# Mutating a minibinder against a bacterial DNA methyltransferase

The target was a bacterial site-specific DNA-methyltransferase (adenine-specific).

Target sequence: MADIYYRPDKFTQDMVAQMQGNIKTDRSPEDLLFQVLLDWGVDLTLPVGRETIKGNEVFFVDGNALAACFAKNGEVTEDFCKELAKREPLRIVFRDAGFKDDSVKINIQQIFKLMSPHTEVKTI

Starting binder sequence: ETIYRLYILLTERDGRPVAVMAYHNLNEPGLTFNFIKEVPVDPIEEPGRVYSFDLTEKELKKFQ

Folding the sequences together gives this model.
Amino acid sequence: MADIYYRPDKFTQDMVAQMQGNIKTDRSPEDLLFQVLLDWGVDLTLPVGRETIKGNEVFFVDGNALAACFAKNGEVTEDFCKELAKREPLRIVFRDAGFKDDSVKINIQQIFKLMSPHTEVKTI
Amino acid sequence: ETIYRLYILLTERDGRPVAVMAYHNLNEPGLTFNFIKEVPVDPIEEPGRVYSFDLTEKELKKFQ
């Protein structure tokens, strides 16, 4: 069925266009969390906690239901992920840039498979 | 003075470009995404990107 009420919002469009020249090249962890929540259909009203674990900031959404760590530059280590796996989150998201290389990424997936086998591990 | 961070995700719904907007009160502890609205926009070059910027309460009301 055609959407006869679809109409672009000029105010929002103009504001985004005016702000694009000031956009940082590197997105903040909060920006990435907002994107993940909306992309995955996670309720925005769920409580969000923040913790620092082994030097990395971790968001916890709805308790341990979703953990998100947007560290980059290879800062997602095996020791860090062993601590995260103890929390037994239902889902966990990392940035691909957080892994030093593909070997570390594979090892981290194995850590969750062994220590928290119900955890769904995602990368963005 | 209270400062708010406005978040705008440019994305698509049913093949049509939209902006999804929420804010967080930076004076509050923790992180809260307070949904504002989803509005249609003209086609975008960088879908899936979030734009954020800090606003006063007066400026935030223009999006509400």

All structures and binding outcomes here were predicted by computer, and none was measured.

## Around the target's Phe11 and Val16

The first mutant, Lys62Leu, replaced a lysine in the binder's helix that rested against the target's Phe11. Carrying it, the binder was predicted to bind like the template (the best design so far, here the starting one), so it was not kept. Leucine still touched Phe11, while a few contacts elsewhere disappeared. The lysine's hydrocarbon stem had probably served that ring about as well.

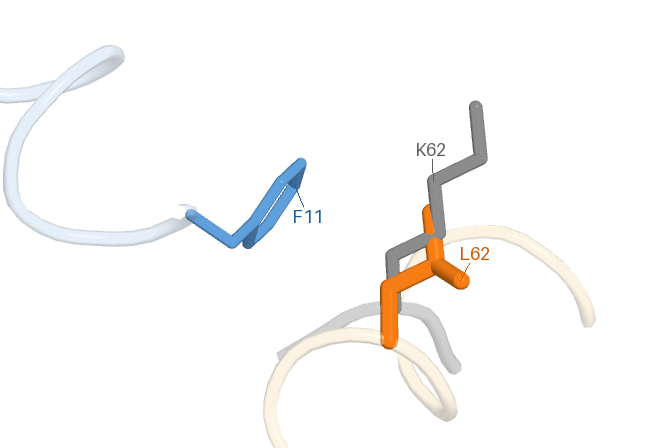
Lys62Leu beside the target's Phe11, with the old side chain in gray, the new one in orange and the target's residue in blue. Only one of the repeated predictions is pictured each time, with dashes for its possible hydrogen bonds; some don't hold up in repeat predictions, and the text doesn't count them.

Val41Arg+Arg49Met changed a loop valine that grazed the target's Tyr6, Pro8, Thr12 and Gln13, and a strand 4 arginine that hydrogen-bonded to the target's Lys24 backbone. This variant, set against the template, was a weaker binder in the prediction. Arg41 lay against the target's Phe11, Met49 found no lasting partner, and the binder shifted, bringing its Arg5 near the target's Lys24. The lost hydrogen bond and the neighboring positive charges may both have hurt.

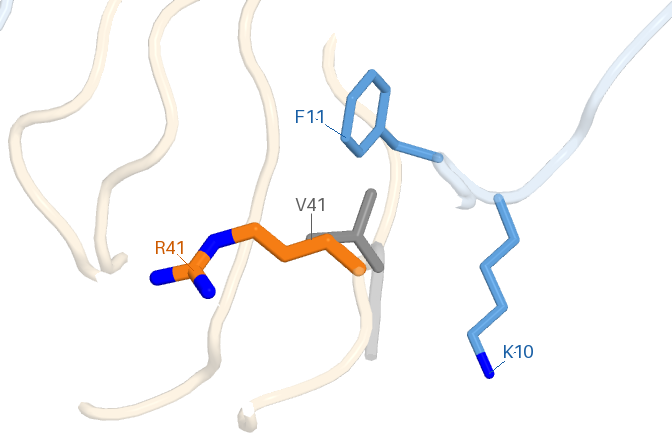
Val41Arg near the target's Lys10 and Phe11, with the old binder laid onto the new pose.

Leu10Phe enlarged a strand 1 residue that sat against the target's Val16. There was reason to expect binding to be neither stronger nor weaker. The ring kept that contact, and changes elsewhere may have cancelled out: the binder's Phe53 reached the target's Ile23, for instance, while the binder's Tyr51 lost its hydrogen bond to the target's Gln20.

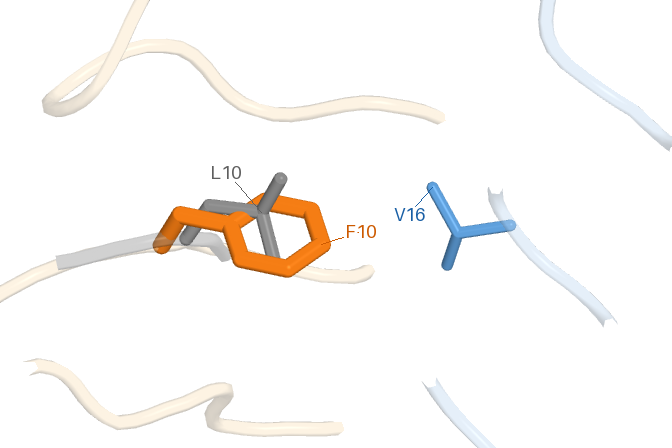
Leu10Phe beside the target's Val16.

## The target's Phe34 patch and the binder's loops

Phe33Glu+Val39Arg put charges at two sites. The binder's loop residue Phe33 had nestled among the target's Leu33, Phe34, Leu37 and Leu44, and its Val39, on strand 3, had touched the target's Asp9 and Thr12. Predicted binding versus the template was far weaker, and the binder could not be placed reliably. Burying a carboxylate among hydrocarbons is costly, which made Glu33 a plausible cause, although Arg39 could also have contributed.

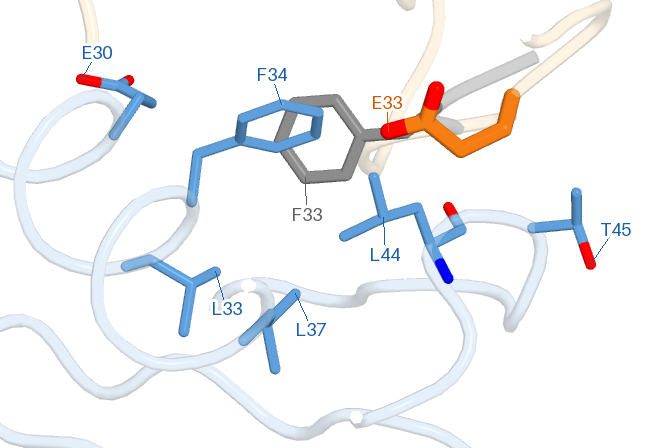
Phe33Glu with target residues including Leu33, Phe34, Leu37 and Leu44.

Ala22Gly+Phe53Arg removed a strand 2 methyl group that touched the target's Phe34 and a strand 4 ring that touched the target's Met19. Following these mutations, the modelled complex was less stable. Gly22 made no steady contact, Arg53 lay against the target's Met15, and the binder's Leu9 and Val20 both let go of the target's Leu38. Glycine may have loosened the strand and the packing around it, but its effect was not separated from the arginine's.

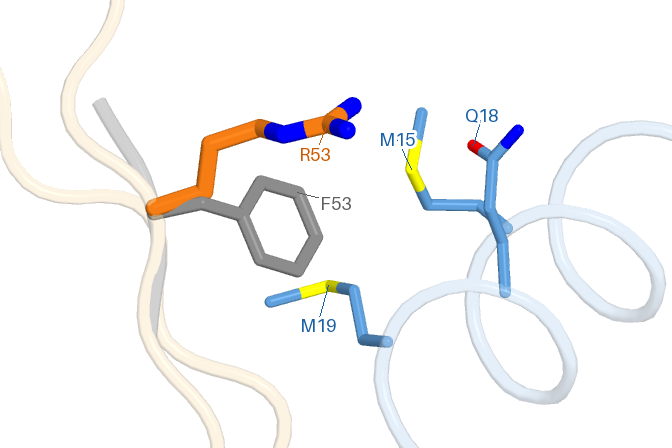
Phe53Arg near the target's Met15, Gln18 and Met19.

Leu26Pro+Glu28Lys altered two loop residues, neither in steady contact with the target. Carrying the pair, the binder was predicted to bind worse than the template. The new residues made no steady contact either, so the contacts did not explain the loss. Proline's restricted backbone or the reversed charge might have disturbed the loop.

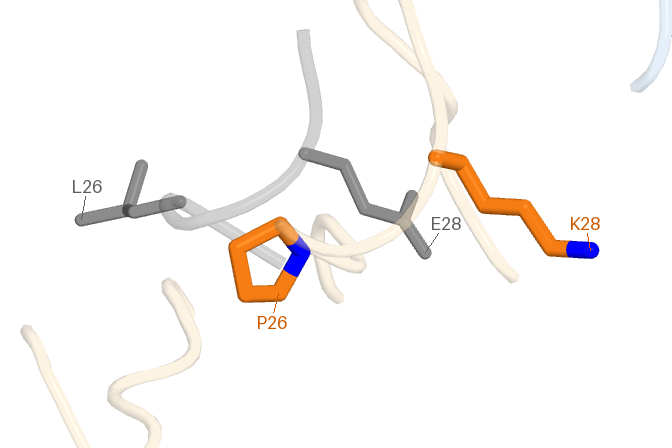
Leu26Pro+Glu28Lys, with no target residue close enough to be drawn.

## Along the target's N-terminal segment

Leu10Val+Pro40Val shortened the residue on the target's Val16 and replaced a strand 3 proline that lay along the target's Tyr6, Arg7 and Pro8 and shared a backbone hydrogen bond with its Asp9. This variant, set against the template, was computed to be an equivalent binder. Val10 still reached Val16, whereas Val40 only brushed Pro8. A new salt bridge from the binder's Lys37 to the target's Asp9 may have compensated, or the proline's contacts may have been worth little.

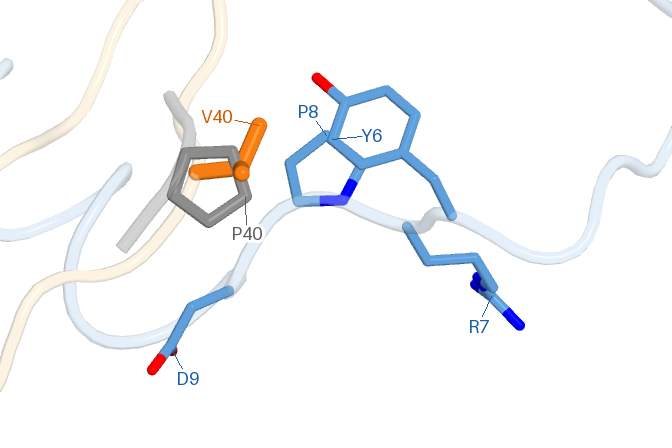
Pro40Val beside the target's Tyr6, Arg7, Pro8 and Asp9.

Met21Val+Phe63Trp changed a strand 2 methionine that touched the target's Thr12 and a helix phenylalanine that touched the target's Phe11 and Met15. There was reason to expect far weaker binding. No dependable arrangement of the complex emerged. Valine may have been too short or tryptophan too bulky, since hydrophobic side chains must also fit in shape.

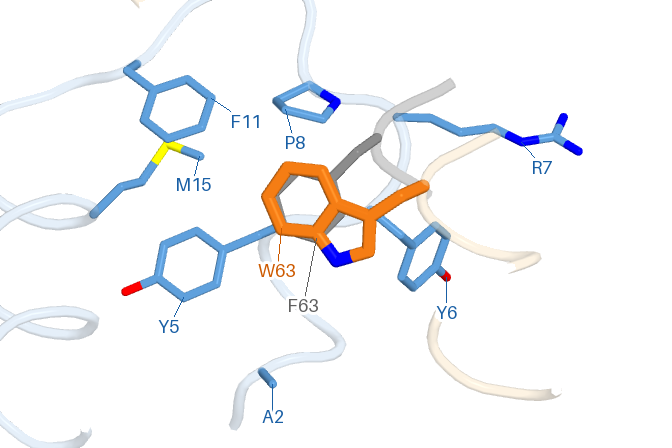
Phe63Trp with target residues including Tyr5, Tyr6, Phe11 and Met15.

Val20Ser+Val39Arg replaced two valines, the first on strand 2 against the target's Leu38 and the second against the target's Asp9 and Thr12. Versus the template, predicted binding was far weaker, and the binder's position was again uncertain. Serine may have spoiled a hydrophobic contact. Arg39 had now appeared in two large losses, which cast suspicion on it without isolating it.

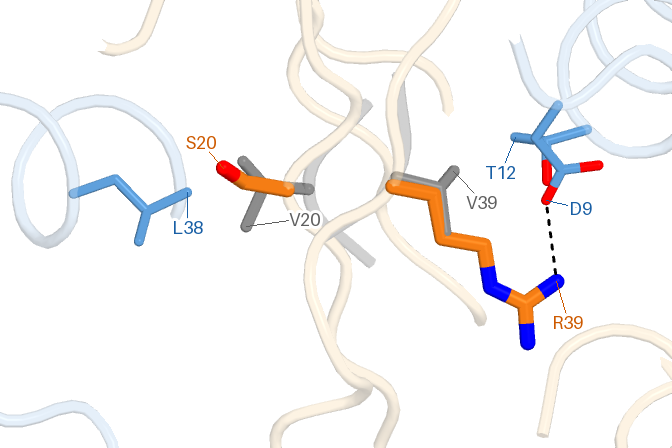
Val20Ser+Val39Arg with the target's Asp9, Thr12 and Leu38.

Met21Tyr+Pro40Leu put larger side chains in place of the methionine on the target's Thr12 and the proline along the target's Tyr6 to Asp9. Following this change, the complex was predicted to be less stable, and its geometry was too doubtful for contacts to be read. Because an earlier mutant had tolerated losing Pro40, a poor fit of Tyr21 was plausible, although leucine need not behave like valine at position 40.

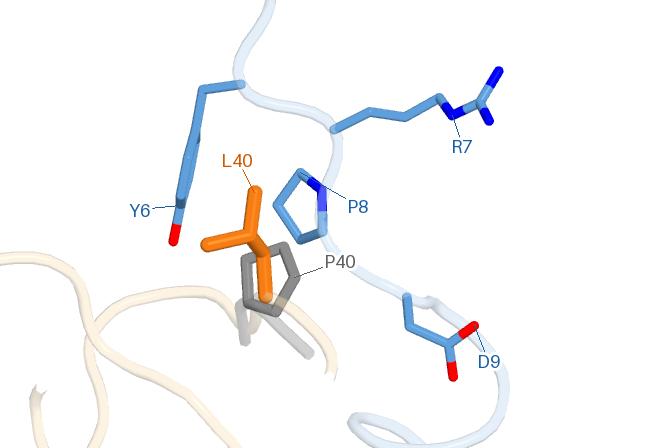
Pro40Leu beside the target's Tyr6, Arg7, Pro8 and Asp9.

Leu10Tyr placed a hydroxyl-bearing ring where leucine met the target's Val16. Carrying it, the binder was expected to bind like the template. Tyr10 only skimmed Val16, and the binder's Tyr51 lost its hydrogen bond to the target's Gln20, but the binder's Asp42 gained a salt bridge to the target's Lys10. In this template, position 10 appeared tolerant of side chains of quite different sizes.

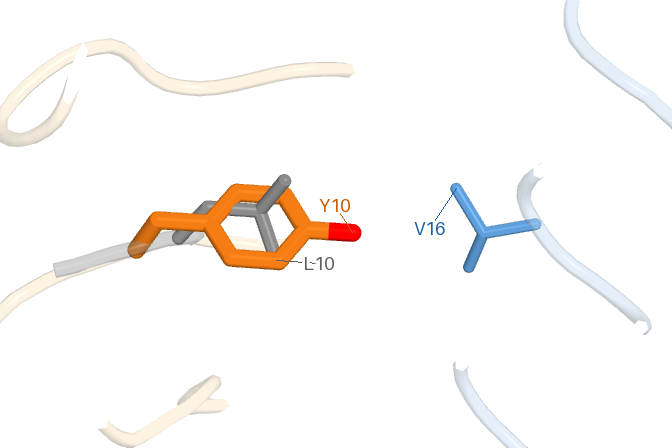
Leu10Tyr beside the target's Val16.

Ala19Leu+Val39Glu enlarged a strand 2 alanine that scarcely reached the target's Thr12, and put an acid in place of the valine on the target's Asp9 and Thr12. This variant, set against the template, was a weaker predicted binder. Leu19 pressed against Thr12, Glu39 merely grazed the target's Pro8, and the binder shifted, its Arg5 again approaching the target's Lys24. Repulsion between Glu39 and the target's Asp9, or crowding by Leu19, could have driven the move.

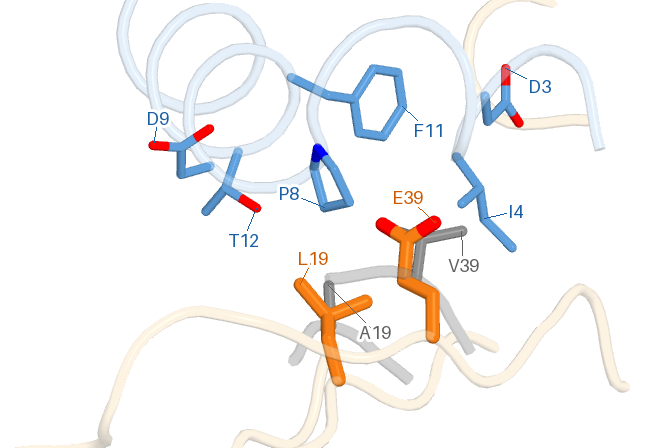
Ala19Leu+Val39Glu with target residues including Pro8, Asp9, Phe11 and Thr12.

Val39Ile added one carbon to that same valine on the target's Asp9 and Thr12. There was reason to expect stronger binding, and this mutant became the template. Ile39 kept the Thr12 contact, the binder's Pro40 backbone hydrogen-bonded to the target's Gln13, and the binder's Ile8 and Leu10 reached the target's Met19 and Gln20, respectively. Contacts with the target's Tyr6 were among those lost. Isoleucine, branched like valine and equally at home in a strand, probably helped settle the binder against the target's helix.

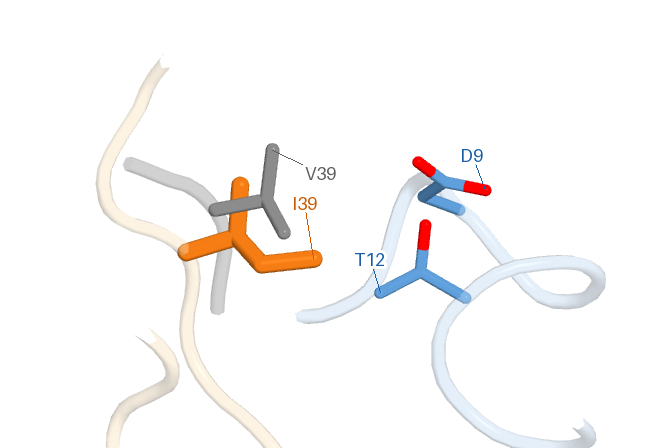
Val39Ile beside the target's Asp9 and Thr12.

## Around the target's Gln20

Glu45Asp shortened a loop residue that leaned on the target's Gln20 and made a backbone hydrogen bond to it. Versus the new template, computed binding was weaker. Asp45 hardly reached Gln20. As the charge was unchanged, the shorter side chain or a different loop conformation was the likelier cause.

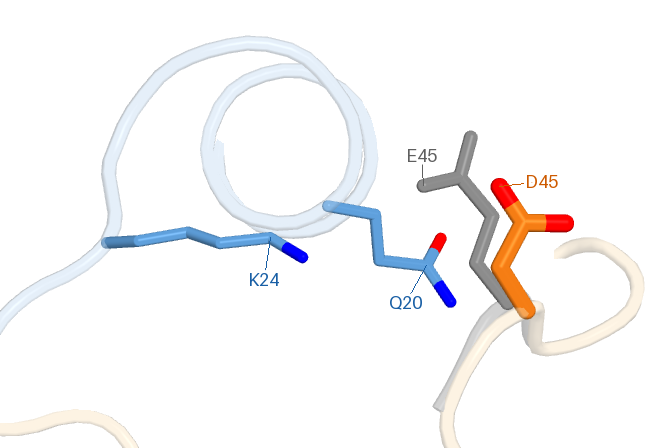
Glu45Asp near the target's Gln20 and Lys24.

Leu10Phe+Lys62Leu combined two earlier mutations, at residues that now touched the target's Val16 and Gln20 (Leu10) and its Phe11 (Lys62). Following the pair, the modelled complex was more stable, and both joined Val39Ile in the template. The new side chains kept the same partners. The binder's Leu9, Ile39 and Val50 gained the target's Gln35, Gln13 and Arg27, respectively, while the losses included the hydrogen bond from the binder's Glu45. Each mutation had been neutral alone in the starting design, so the benefit probably depended on their pairing, on Ile39, or on both.

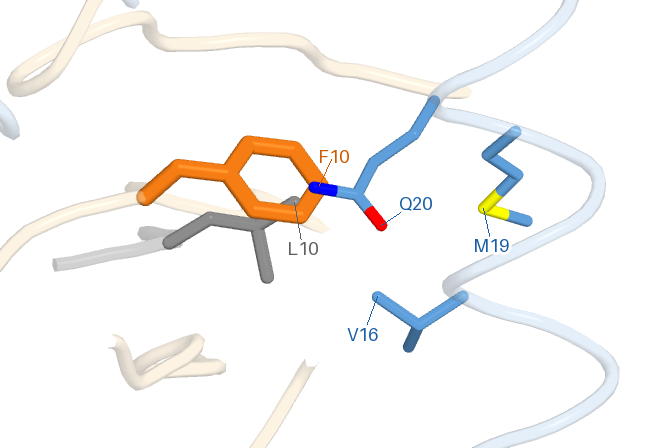
Leu10Phe with the target's Val16, Met19 and Gln20.

## Across the binder's sheet

Phe35Tyr+Glu45Asp added a hydroxyl on strand 3 and shortened the loop glutamate, neither of which steadily touched the target in this template. Carrying both, the binder was predicted to bind far worse. Tyr35 reached the target's Leu44, Asp45 stayed out of steady contact, and the binder's Gly48 gained a backbone hydrogen bond to the target's Gln35. These contacts did not account for the loss. Asp45 had already been unfavorable alone, perhaps through loop shape, and the hydroxyl may have been costly near a hydrophobic patch.

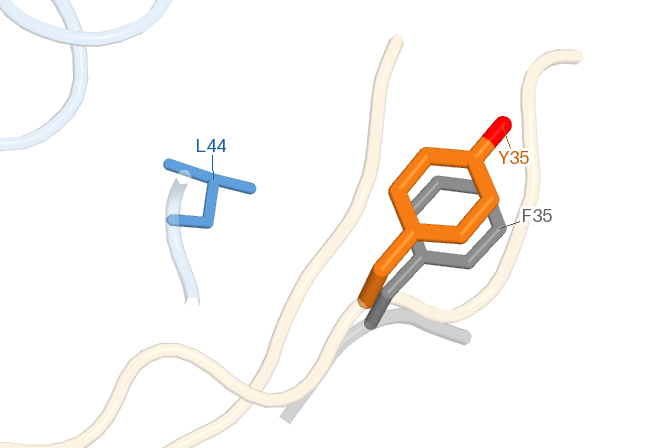
Phe35Tyr beside the target's Leu44.

Tyr7Phe+Phe53Glu removed the hydroxyl from a strand 1 ring lying on the target's Glu30, Asp31 and Phe34, and replaced the ring on the target's Met19 with an acid. This variant, set against the template, was predicted to be a stronger binder, and both mutations were kept. Phe7 held the same partners, and Glu53 only brushed Met19, which the binder's Tyr51 now covered. A plain ring may have been easier to bury at position 7, with Tyr51 making Phe53 dispensable, but neither mutation was tested alone.

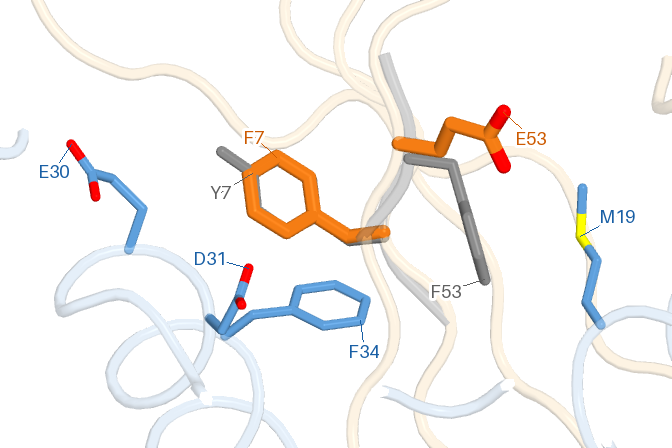
Tyr7Phe+Phe53Glu with the target's Met19, Glu30, Asp31 and Phe34.

Ile8Val+Asp42Asn trimmed a strand 1 residue on the target's Val16 and neutralized a loop residue that lightly touched the target's Gln20. There was reason to expect neither stronger nor weaker binding, so the template stayed. Val8 only grazed the target's Val16, Met19 and Phe34, and Asn42 remained marginal. The binder's Phe10 gained the target's Met19, perhaps making up for the smaller valine.

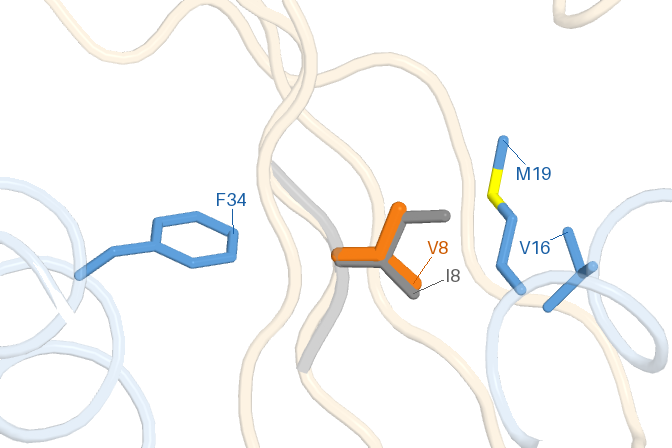
Ile8Val near the target's Val16, Met19 and Phe34.

## The whole interface

The best design carried Tyr7Phe+Leu10Phe+Val39Ile+Phe53Glu+Lys62Leu. It was predicted to bind far better than the starting design, through a confidently modelled interface.

Final binder sequence: ETIYRLFILFTERDGRPVAVMAYHNLNEPGLTFNFIKEIPVDPIEEPGRVYSEDLTEKELKLFQ

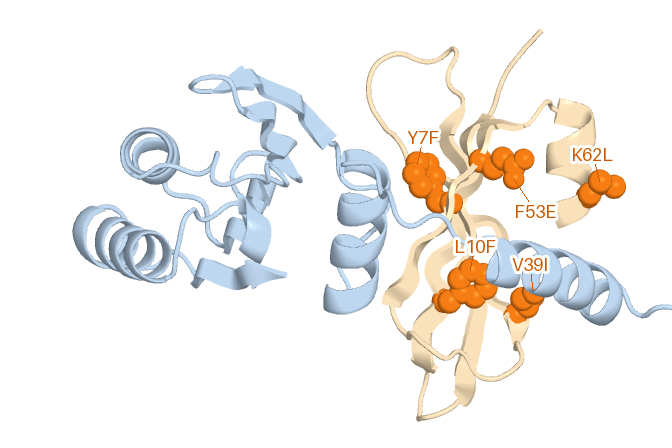
The final complex, with the target in pale blue, the binder in pale orange and the side chains that differ from the start as orange spheres.

The predictions favored hydrophobic coverage of two helical surfaces on the target. On the one around the target's Phe34 and Leu38, the binder used rings at positions 7 and 33 and aliphatic side chains at 9, 20 and 22. At its edges, the binder's Leu31 reached the target's Val48 and Phe59, while the binder's Val50 and the hydrogen-bonding Ser52 met the target's Asp31.

On the other surface, from the target's Thr12 to Ile23, they favored isoleucine at binder position 39, the only gain traced to a single mutation, and alongside it the Phe10 and Leu62 pair. The binder's Ile8, Met21, Tyr51 and Phe63 supplied further packing, and its Pro40 backbone hydrogen-bonded to the target's Gln13. Position 53 did not need a ring.

The predictions disfavored aspartate at binder position 45. Less certainly, because these came only in pairs, they argued against charge at 33 or 39, serine at 20, glycine at 22, valine or tyrosine at 21, tyrosine at 35 and tryptophan at 63. Val41Arg+Arg49Met and Leu26Pro+Glu28Lys were also disfavored, the latter without any steady contact with the target.